# Fitting a minibinder to the helical face of BamD

The surface this binder covers is a mostly helical face of BamD, an outer membrane protein assembly factor from Bacteroidales. Hydrophobic side chains lie there among arginines, lysines and glutamates, and the 86-residue minibinder meets them mainly with its helices 3 and 4.

Target sequence, possibly a single domain: MNKHILSLLALLLMLCACGGDDTNQKASCMLSDARFALKYGHYAEARDSIMALRQKYPTAIEARRQAILLLDSIEMTAAADSMKNAQGEEWERLHIKQQFFERKLLEDKKKDAE

Starting binder: MKKEFKEAVEALEEAVSETKNPEYKEALEELIEALKKEDPVAIFGALNELADYSDDFSLRELKLFPDVLGAVTDDDEMAEKLKEAV

Here is the predicted structure of the unmutated complex.
């Protein structure tokens, strides 16, 4: 009696976890798409994937945590790349933007490590 | 209110009055409210939301945001509150 109930509860728990995995898998795919876009310097595409991930999959908590880190990296890298062709006030703006996201990335990594 | 937060609120209220992007305006208002409450979790949440609007950041906000971030992370009490909320 208790063995059958325990086995059924374990199966139900697995089914509940699997029900969330489809959402998590889809969110993880969007995160990977964003990482791929960043790797090849497609910053607008990478940002769009992050924004879409958060809108479509609000319950994908781990993917959303990683998306915070990835957006920091996207903005830091995009600013650094844009500085190559910038001068004057625009260069200063991009430089400070890069520094801000670099610092934010570092702090977000600390909080993600718990 | 911490001096850094008071100065940030004043500058951010100017940014709110100047921006034409209503979504960025709302994100700035969230940060202003979080700073007034001196709530480090709300401050980080607002900064995370503001990251979506990085193209709207003026030089004034860009110089301000690191000071806000540092004021939270360098304050032991606030850093502890931020750690507890996770």
């Amino acid at each position: 009696m208790n063995k059958h109930i325990l086995s059924l509860l374990a199966l139900l728990l697995m089914l509940c976890a699997c029900g969330g995995d489809d959402t998590n898998q889809k969110a993880s795919c969007m995160l990977s798409d964003a990482r791929f876009a960043l790797k090849y310097g497609h910053y607008a595409e990478a940002r769009d994937s992050i924004m879409a991930l958060r809108q479509k999959y609000p319950t994908a908590i781990e993917a959303r945590r990683q998306a915070i880190l990835l957006l920091d990296s996207i903005e830091m890298t995009a600013a650094a790349d844009s500085m190559k062709n910038a001068q004057g006030e625009e260069w200063e703006r991009l430089h400070i933007k890069q520094q801000f996201f670099e610092r934010k990335l570092l702090e977000d990594k600390k909080k993600d490590a718990e | 209110m911490k001096k850094e937060f008071k100065e940030a609120v004043e500058a951010l209220e100017e940014a709110v009055s100047e921006t034409k992007n209503p979504e960025y305006k709302e994100a700035l208002e969230e940060l202003i409210e979080a700073l007034k409450k001196e709530d480090p979790v709300a401050i980080f949440g607002a900064l995370n939301e503001l990251a979506d609007y990085s193209d709207d950041f003026s030089l004034r906000e860009l110089k301000l945001f690191p000071d806000v971030l540092g004021a939270v992370t360098d304050d032991d009490e606030m850093a502890e509150k931020l750690k507890e909320a996770v």

Every structure and binding verdict here comes from computation, not experiment. All substitutions are in the binder. Each variant is built on and compared with the reference, the best design up to that point.

## Helix 4 and its neighbours

Problem: What does F65W, in helix 4, do to the starting design?

Solution: The variant is expected to be a weaker binder. Binder F65 rests against target F100, but with tryptophan there the complex has no reliable modelled arrangement. The larger ring may not fit. The starting design remains the reference.

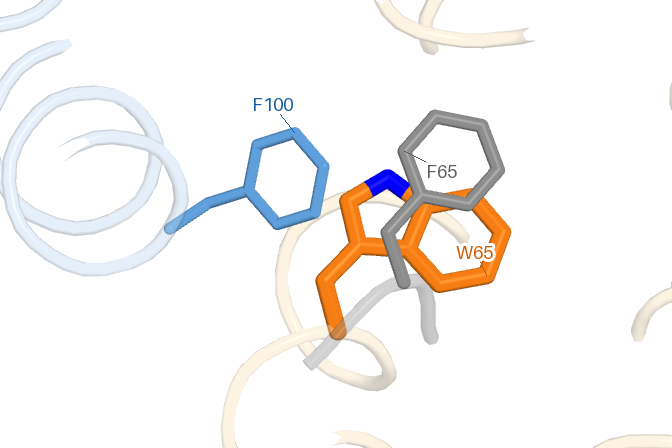
F65W beside target F100, with the old side chain in gray, the new one in orange and target residues in blue. The close-ups each come from a single predicted structure, whose polar contacts are dashed; a bond that most other predictions lack is treated as absent in the text.

Problem: How does L82Y, in helix 5, compare?

Solution: It is predicted to be highly advantageous and becomes the reference. Binder L82 only grazes target K111, whereas Y82 packs against it and adds a hydrogen bond involving the backbone. An aromatic ring offers a broad surface to the carbon chain of a lysine, which plausibly secures this end of the interface.

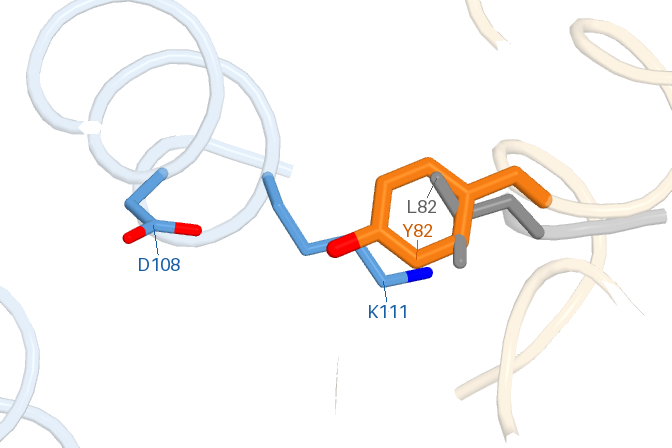
L82Y with target D108 and K111.

Problem: What follows from N48D in helix 3?

Solution: A weaker binder is expected, so the substitution is dropped. Binder N48 packs on target I68 and hydrogen-bonds to target K104. Aspartate keeps the packing, forms a salt bridge with K104 and gains a backbone hydrogen bond with target R54. It also brings a negative charge near target D108, and that repulsion may outweigh the gains.

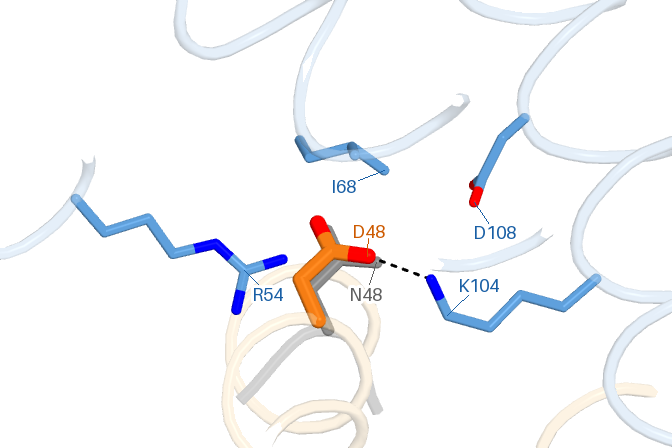
N48D among target R54, I68, K104 and D108.

Problem: What is the effect of L69F in helix 4?

Solution: It is predicted to be severely damaging and is not kept. Binder L69 nestles among target F100, R103, K104 and E107. With phenylalanine, no dependable docking emerges, which suggests that this enclosed spot cannot take a rigid ring.

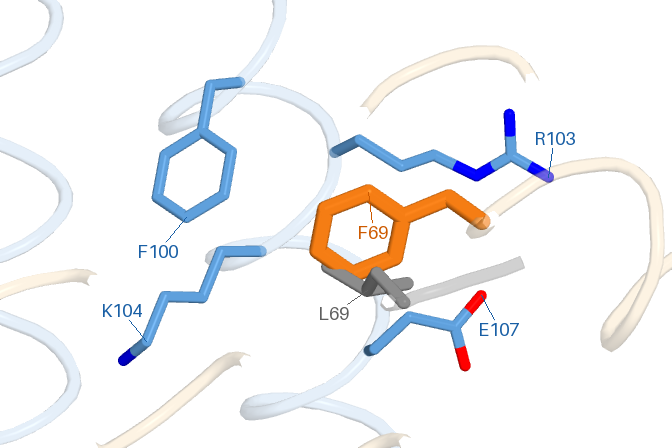
L69F with target F100, R103, K104 and E107.

Problem: Also in helix 4, how does L62A fare?

Solution: The variant is expected to be a much weaker binder, and L62 stays. The leucine lies against target R93 and K97, while alanine merely brushes target I96. Helix 3 makes some new contacts, but binder N48 leaves target I68, binder A51 leaves target L71, and binder S54 loses its hydrogen bond to target E75. The leucine's bulk seems to help seat the wider interface.

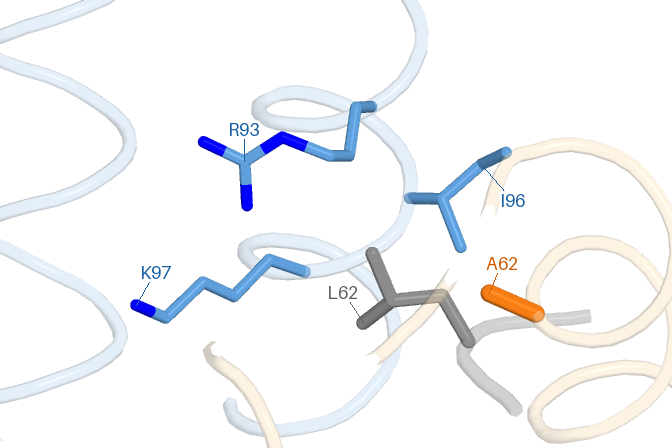
L62A near target R93, I96 and K97.

## The loop and its flanking helices

Problem: What happens when F57R, in the loop between helices 3 and 4, is paired with G70I in helix 4?

Solution: The pair is predicted to be very damaging and is discarded. Binder F57 packs on target F101, and binder G70 just reaches target R103. The variant has no trustworthy placement. Arginine may spoil the aromatic pairing, or isoleucine may crowd the space glycine leaves, and the two effects cannot be separated.

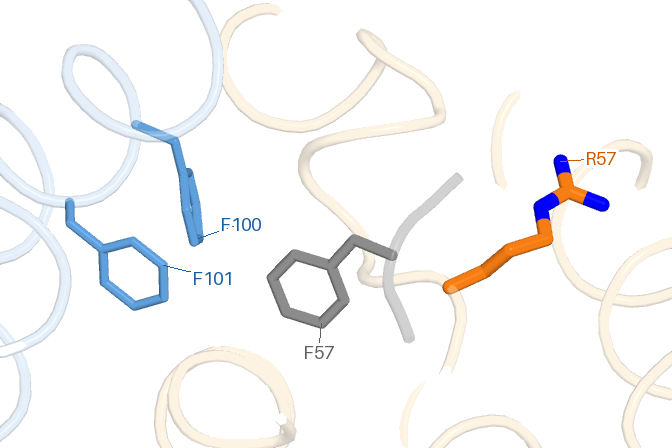
F57R laid onto the earlier design's pose, with target F100 and F101.

Problem: How do N48Y in helix 3 and F57I in the loop perform together?

Solution: They are expected to give a weaker binder, so the reference stands. The binder shifts on the target. Its Y48 packs on target F101, replacing the asparagine's contacts with target I68 and K104, while its I57 trades F101 for a backbone hydrogen bond with target R93. New contacts form with target E89, K97 and F100, but helix 3 loses links to target R54, L71 and E75. The new position appears to be a poorer fit, though either substitution could cause the move.

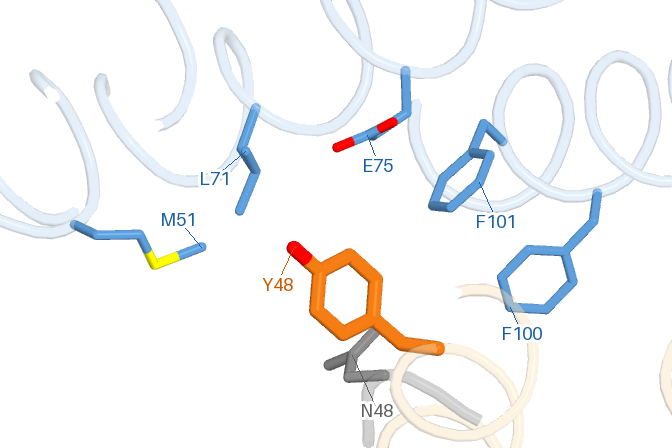
N48Y with the old binder laid onto the new pose, near target M51, L71, E75, F100 and F101.

Problem: What comes of L59I in helix 4 with K83T in helix 5?

Solution: The combination is predicted to be damaging and is set aside. Binder I59 keeps the leucine's packing on target R93 and adds target E89. Binder T83 packs on target E114, where the lysine only skimmed target K111 and E114. These contacts do not explain the decline.

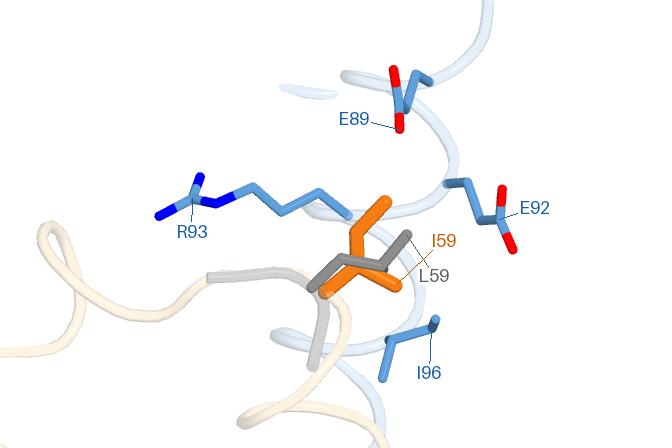
L59I with target E89, E92, R93 and I96.

Problem: What if helix 4 carries both L62K and F65W?

Solution: A far weaker binder is expected, and neither substitution is kept. The reference uses L62 against target R93 and K97 and F65 against target F100, but the variant finds no convincing position. F65W is already unfavorable alone in the predictions, and a lysine between positively charged target residues could add repulsion.

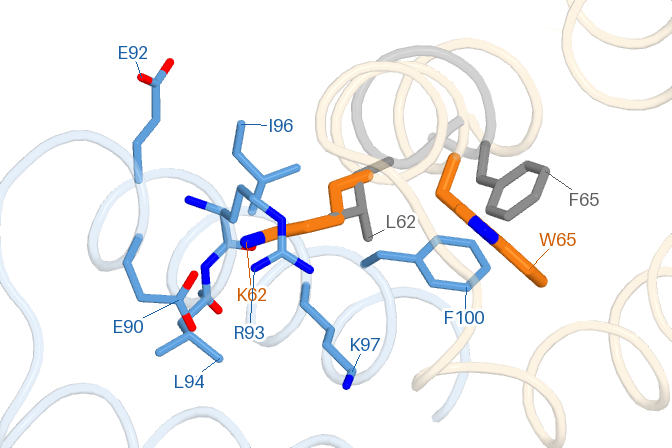
L62K and F65W laid onto the earlier design's pose, near target R93, I96, K97 and F100.

Problem: How does the design respond to A51Y in helix 3?

Solution: The substitution is predicted to be badly damaging, so alanine stays. The methyl group of binder A51 tucks against target L71 and F101. With tyrosine, the docking becomes uncertain, probably because the helices lie too close together to admit a ring.

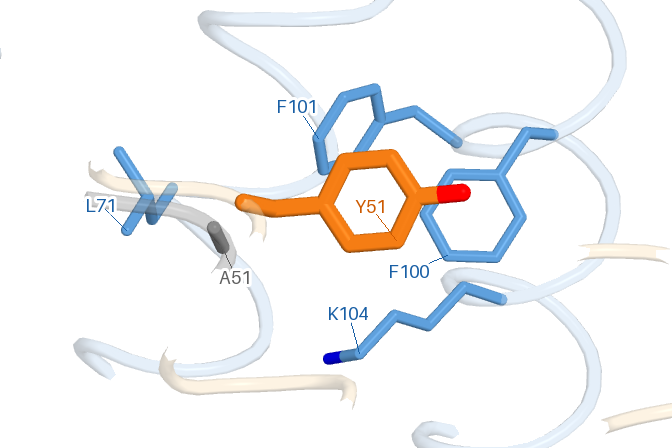
A51Y laid onto the earlier design's pose, with target L71, F100, F101 and K104.

## Along the face of helix 4

Problem: What is the outcome of P66E in helix 4?

Solution: This variant is expected to be a stronger binder and becomes the reference, retaining L82Y. Binder P66 packs on target F100, whereas E66 only lightly touches target Q99, F100 and R103. Elsewhere, binder L59 gains packing on target E92. The direct contacts offer little explanation. Removing a proline may regularize the helix, and glutamate may suit the nearby positive charge.

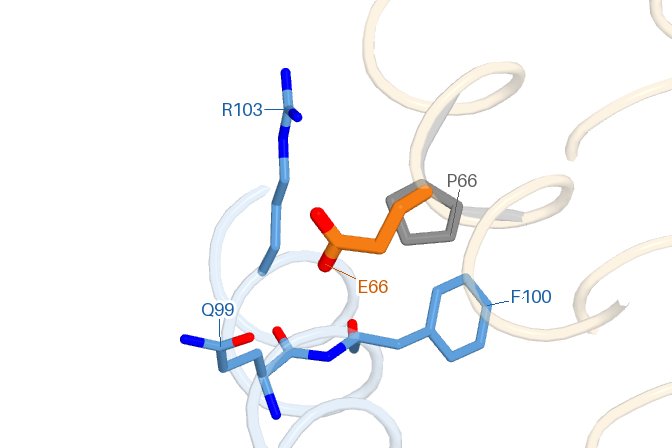
P66E beside target Q99, F100 and R103.

Problem: How does L59A in helix 4, combined with A85E in helix 5, compare?

Solution: The pair is predicted to be damaging and goes no further. Binder A59 still meets target R93 but gives up the leucine's contact with target E92. Binder E85 has no lasting contact, where the alanine had a backbone hydrogen bond with target K111. Binder L62 also moves from R93 to target I96 and F100. Either substitution could account for the result.

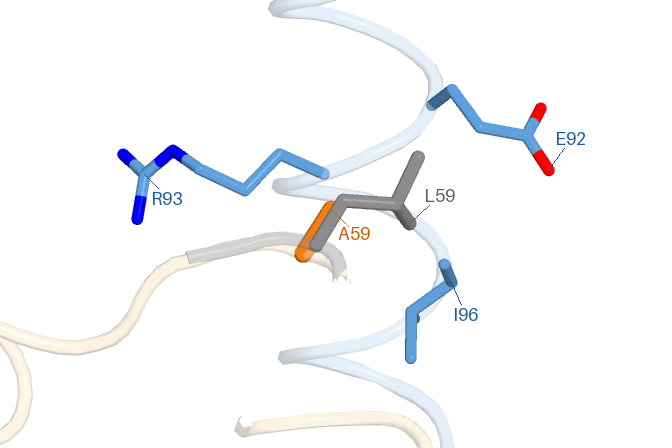
L59A with target E92, R93 and I96.

Problem: What do L59F and F65A, both in helix 4, do together?

Solution: They are expected to make a much weaker binder and are not adopted. Binder F59 adds target I96 to the leucine's contacts with target E92 and R93, and binder A65 still touches target F100. Binder E66 gains a salt bridge with target R103, but binder F57 loses target F101 and binder D55 approaches the like-charged target E75. Moving bulk along the helix may disturb the aromatic packing, although neither substitution is tested alone.

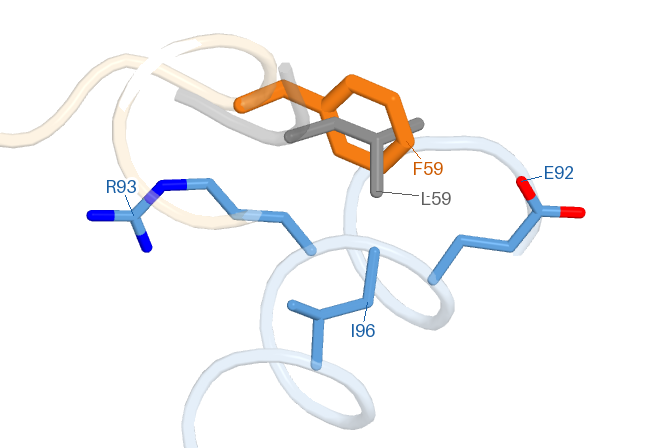
L59F with target E92, R93 and I96.

Problem: What results from F57I in the loop plus L69Y in helix 4?

Solution: The prediction is that they are strongly damaging, and the reference is unchanged. Binder F57 packs on target F101 and has a backbone hydrogen bond with target R93, while binder L69 packs on target F100, R103 and K104. The variant cannot be placed reliably. This echoes L69F and fits a ring being too bulky at position 69, though F57I may contribute.

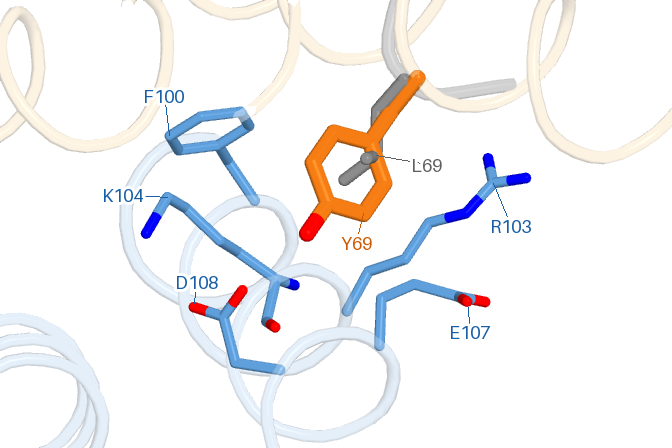
L69Y laid onto the earlier design's pose, with target F100, R103, K104, E107 and D108.

Problem: How does N48Y in helix 3 fare alongside L62Q in helix 4?

Solution: The variant is expected to be a far weaker binder and is dropped. No credible complex is modelled, so the contacts of binder N48 with target I68 and K104, and of binder L62 with target R93 and K97, have no clear replacements. Tyrosine may be too large, glutamine too polar, or both.

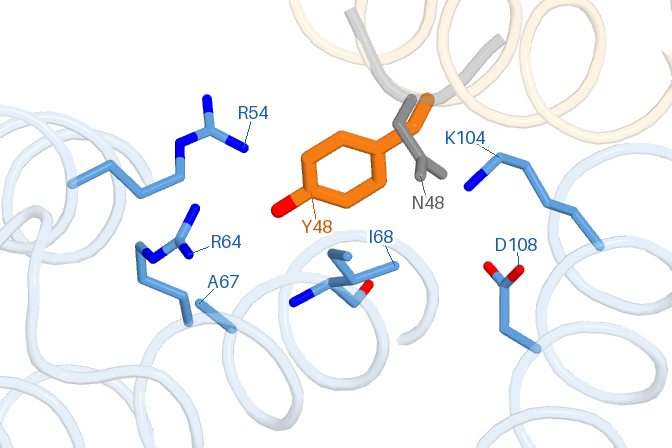
N48Y laid onto the earlier design's pose, near target R54, I68, K104 and D108.

## Helix 3 and the surrounding contacts

Problem: What is the effect of D52L in helix 3 with A79Q in helix 5?

Solution: The pair is predicted to be advantageous, and both substitutions enter the reference. Binder D52 packs on target M51 and forms a salt bridge with target R54. L52 instead packs on target M51, R54 and L71, while binder E49 takes over the salt bridge and binder D55 gains one with target R47. Binder F44 moves from target E107 to K111, and binder Y82 loses its backbone hydrogen bond with K111.

Binder position 79 has no lasting target contact before or after. Better hydrophobic coverage by L52 is therefore the likelier cause, but no variant isolates it.

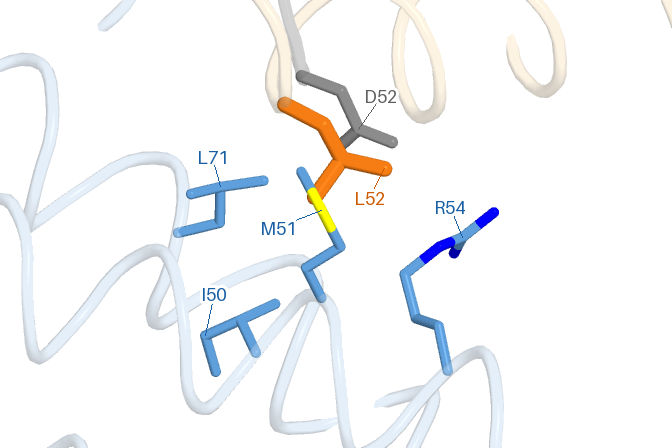
D52L among target I50, M51, R54 and L71.

Problem: What does S54E do in helix 3?

Solution: A much weaker binder is expected, so serine stays. Binder S54 hydrogen-bonds to target E75 and K97 and packs on target E75 and F101. Glutamate forms salt bridges with target R47 and K97, but sits close to the negative E75. Binder D55 also loses its own bridges to R47 and K97, and binder L59 leaves target E89. The glutamate seems to take its neighbour's partners while replacing a hydrogen bond with repulsion.

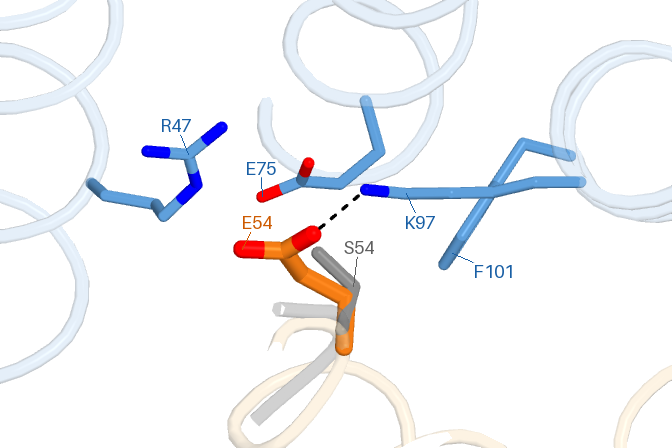
S54E with target R47, E75, K97 and F101.

Problem: How do D74W in helix 4 and K83F in helix 5 compare with the reference?

Solution: Together they are predicted to be tolerated, with no clear gain, and are not carried forward. Binder W74 gives up the aspartate's salt bridge with target R103, and binder T73 loses its hydrogen bond to the same arginine. Binder F83 packs on target K110 and K111, where the lysine only grazed target E114. This and added packing elsewhere may offset the polar losses.

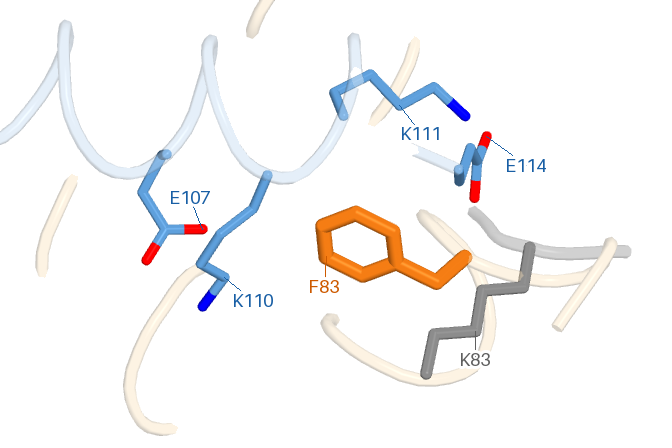
K83F with target E107, K110, K111 and E114.

Problem: What about F65M in helix 4?

Solution: It is predicted to be tolerated, with binding essentially unchanged, so the reference keeps F65. Methionine packs on target F100 just as phenylalanine does. Taken with F65W, this suggests that the position needs a hydrophobic side chain of moderate size, which need not be aromatic.

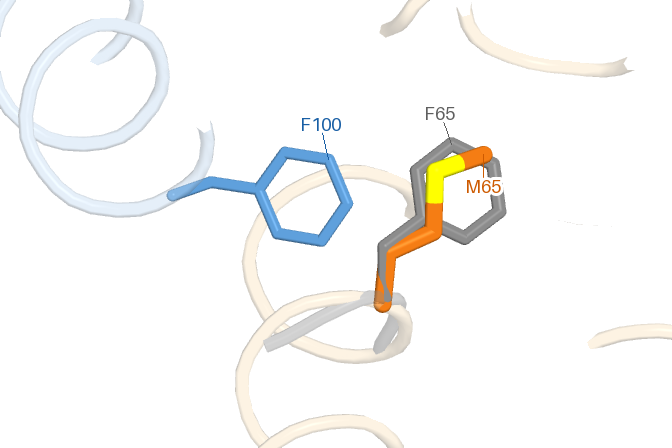
F65M beside target F100.

## The whole interface

The best design carries D52L, P66E, A79Q and L82Y. It is expected to be a much stronger binder than the starting design, and its interface is modelled with confidence.

Final binder: MKKEFKEAVEALEEAVSETKNPEYKEALEELIEALKKEDPVAIFGALNELALYSDDFSLRELKLFEDVLGAVTDDDEMQEKYKEAV

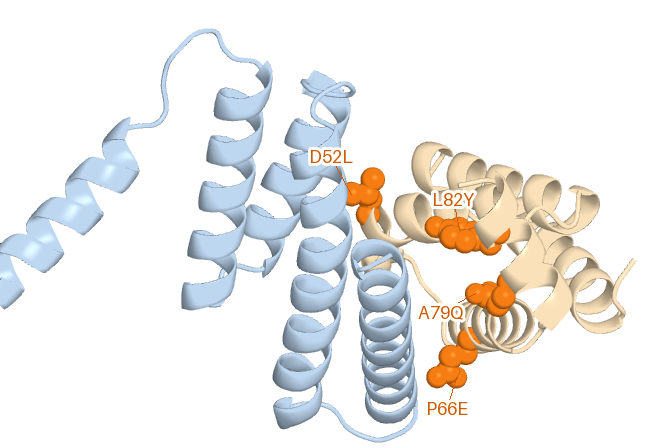
The final complex, with the target in pale blue, the binder in pale orange and side chains that differ from the start as orange spheres.

The predictions favor a closely fitted hydrophobic centre. On the binder, that means a small A51 against target L71 and F101, leucine at 62 against target R93 and K97, leucine at 69 among target F100, R103 and K104, and phenylalanine or methionine at 65 against target F100. Binder F57 and L59 also appear worth keeping, although they are only ever changed in pairs.

Around that centre, the predictions favor neutral hydrogen-bonding residues at binder N48 and S54, tyrosine at 82 against target K111, and glutamate over proline at 66. Leucine at 52 over target M51 and L71 is favored too, on evidence shared with A79Q.

They disfavor rings at binder positions 51 and 69, tryptophan at 65 and alanine at 62. They also disfavor acidic side chains at 48 and 54, where a new salt bridge comes with a like charge close by, target D108 or E75.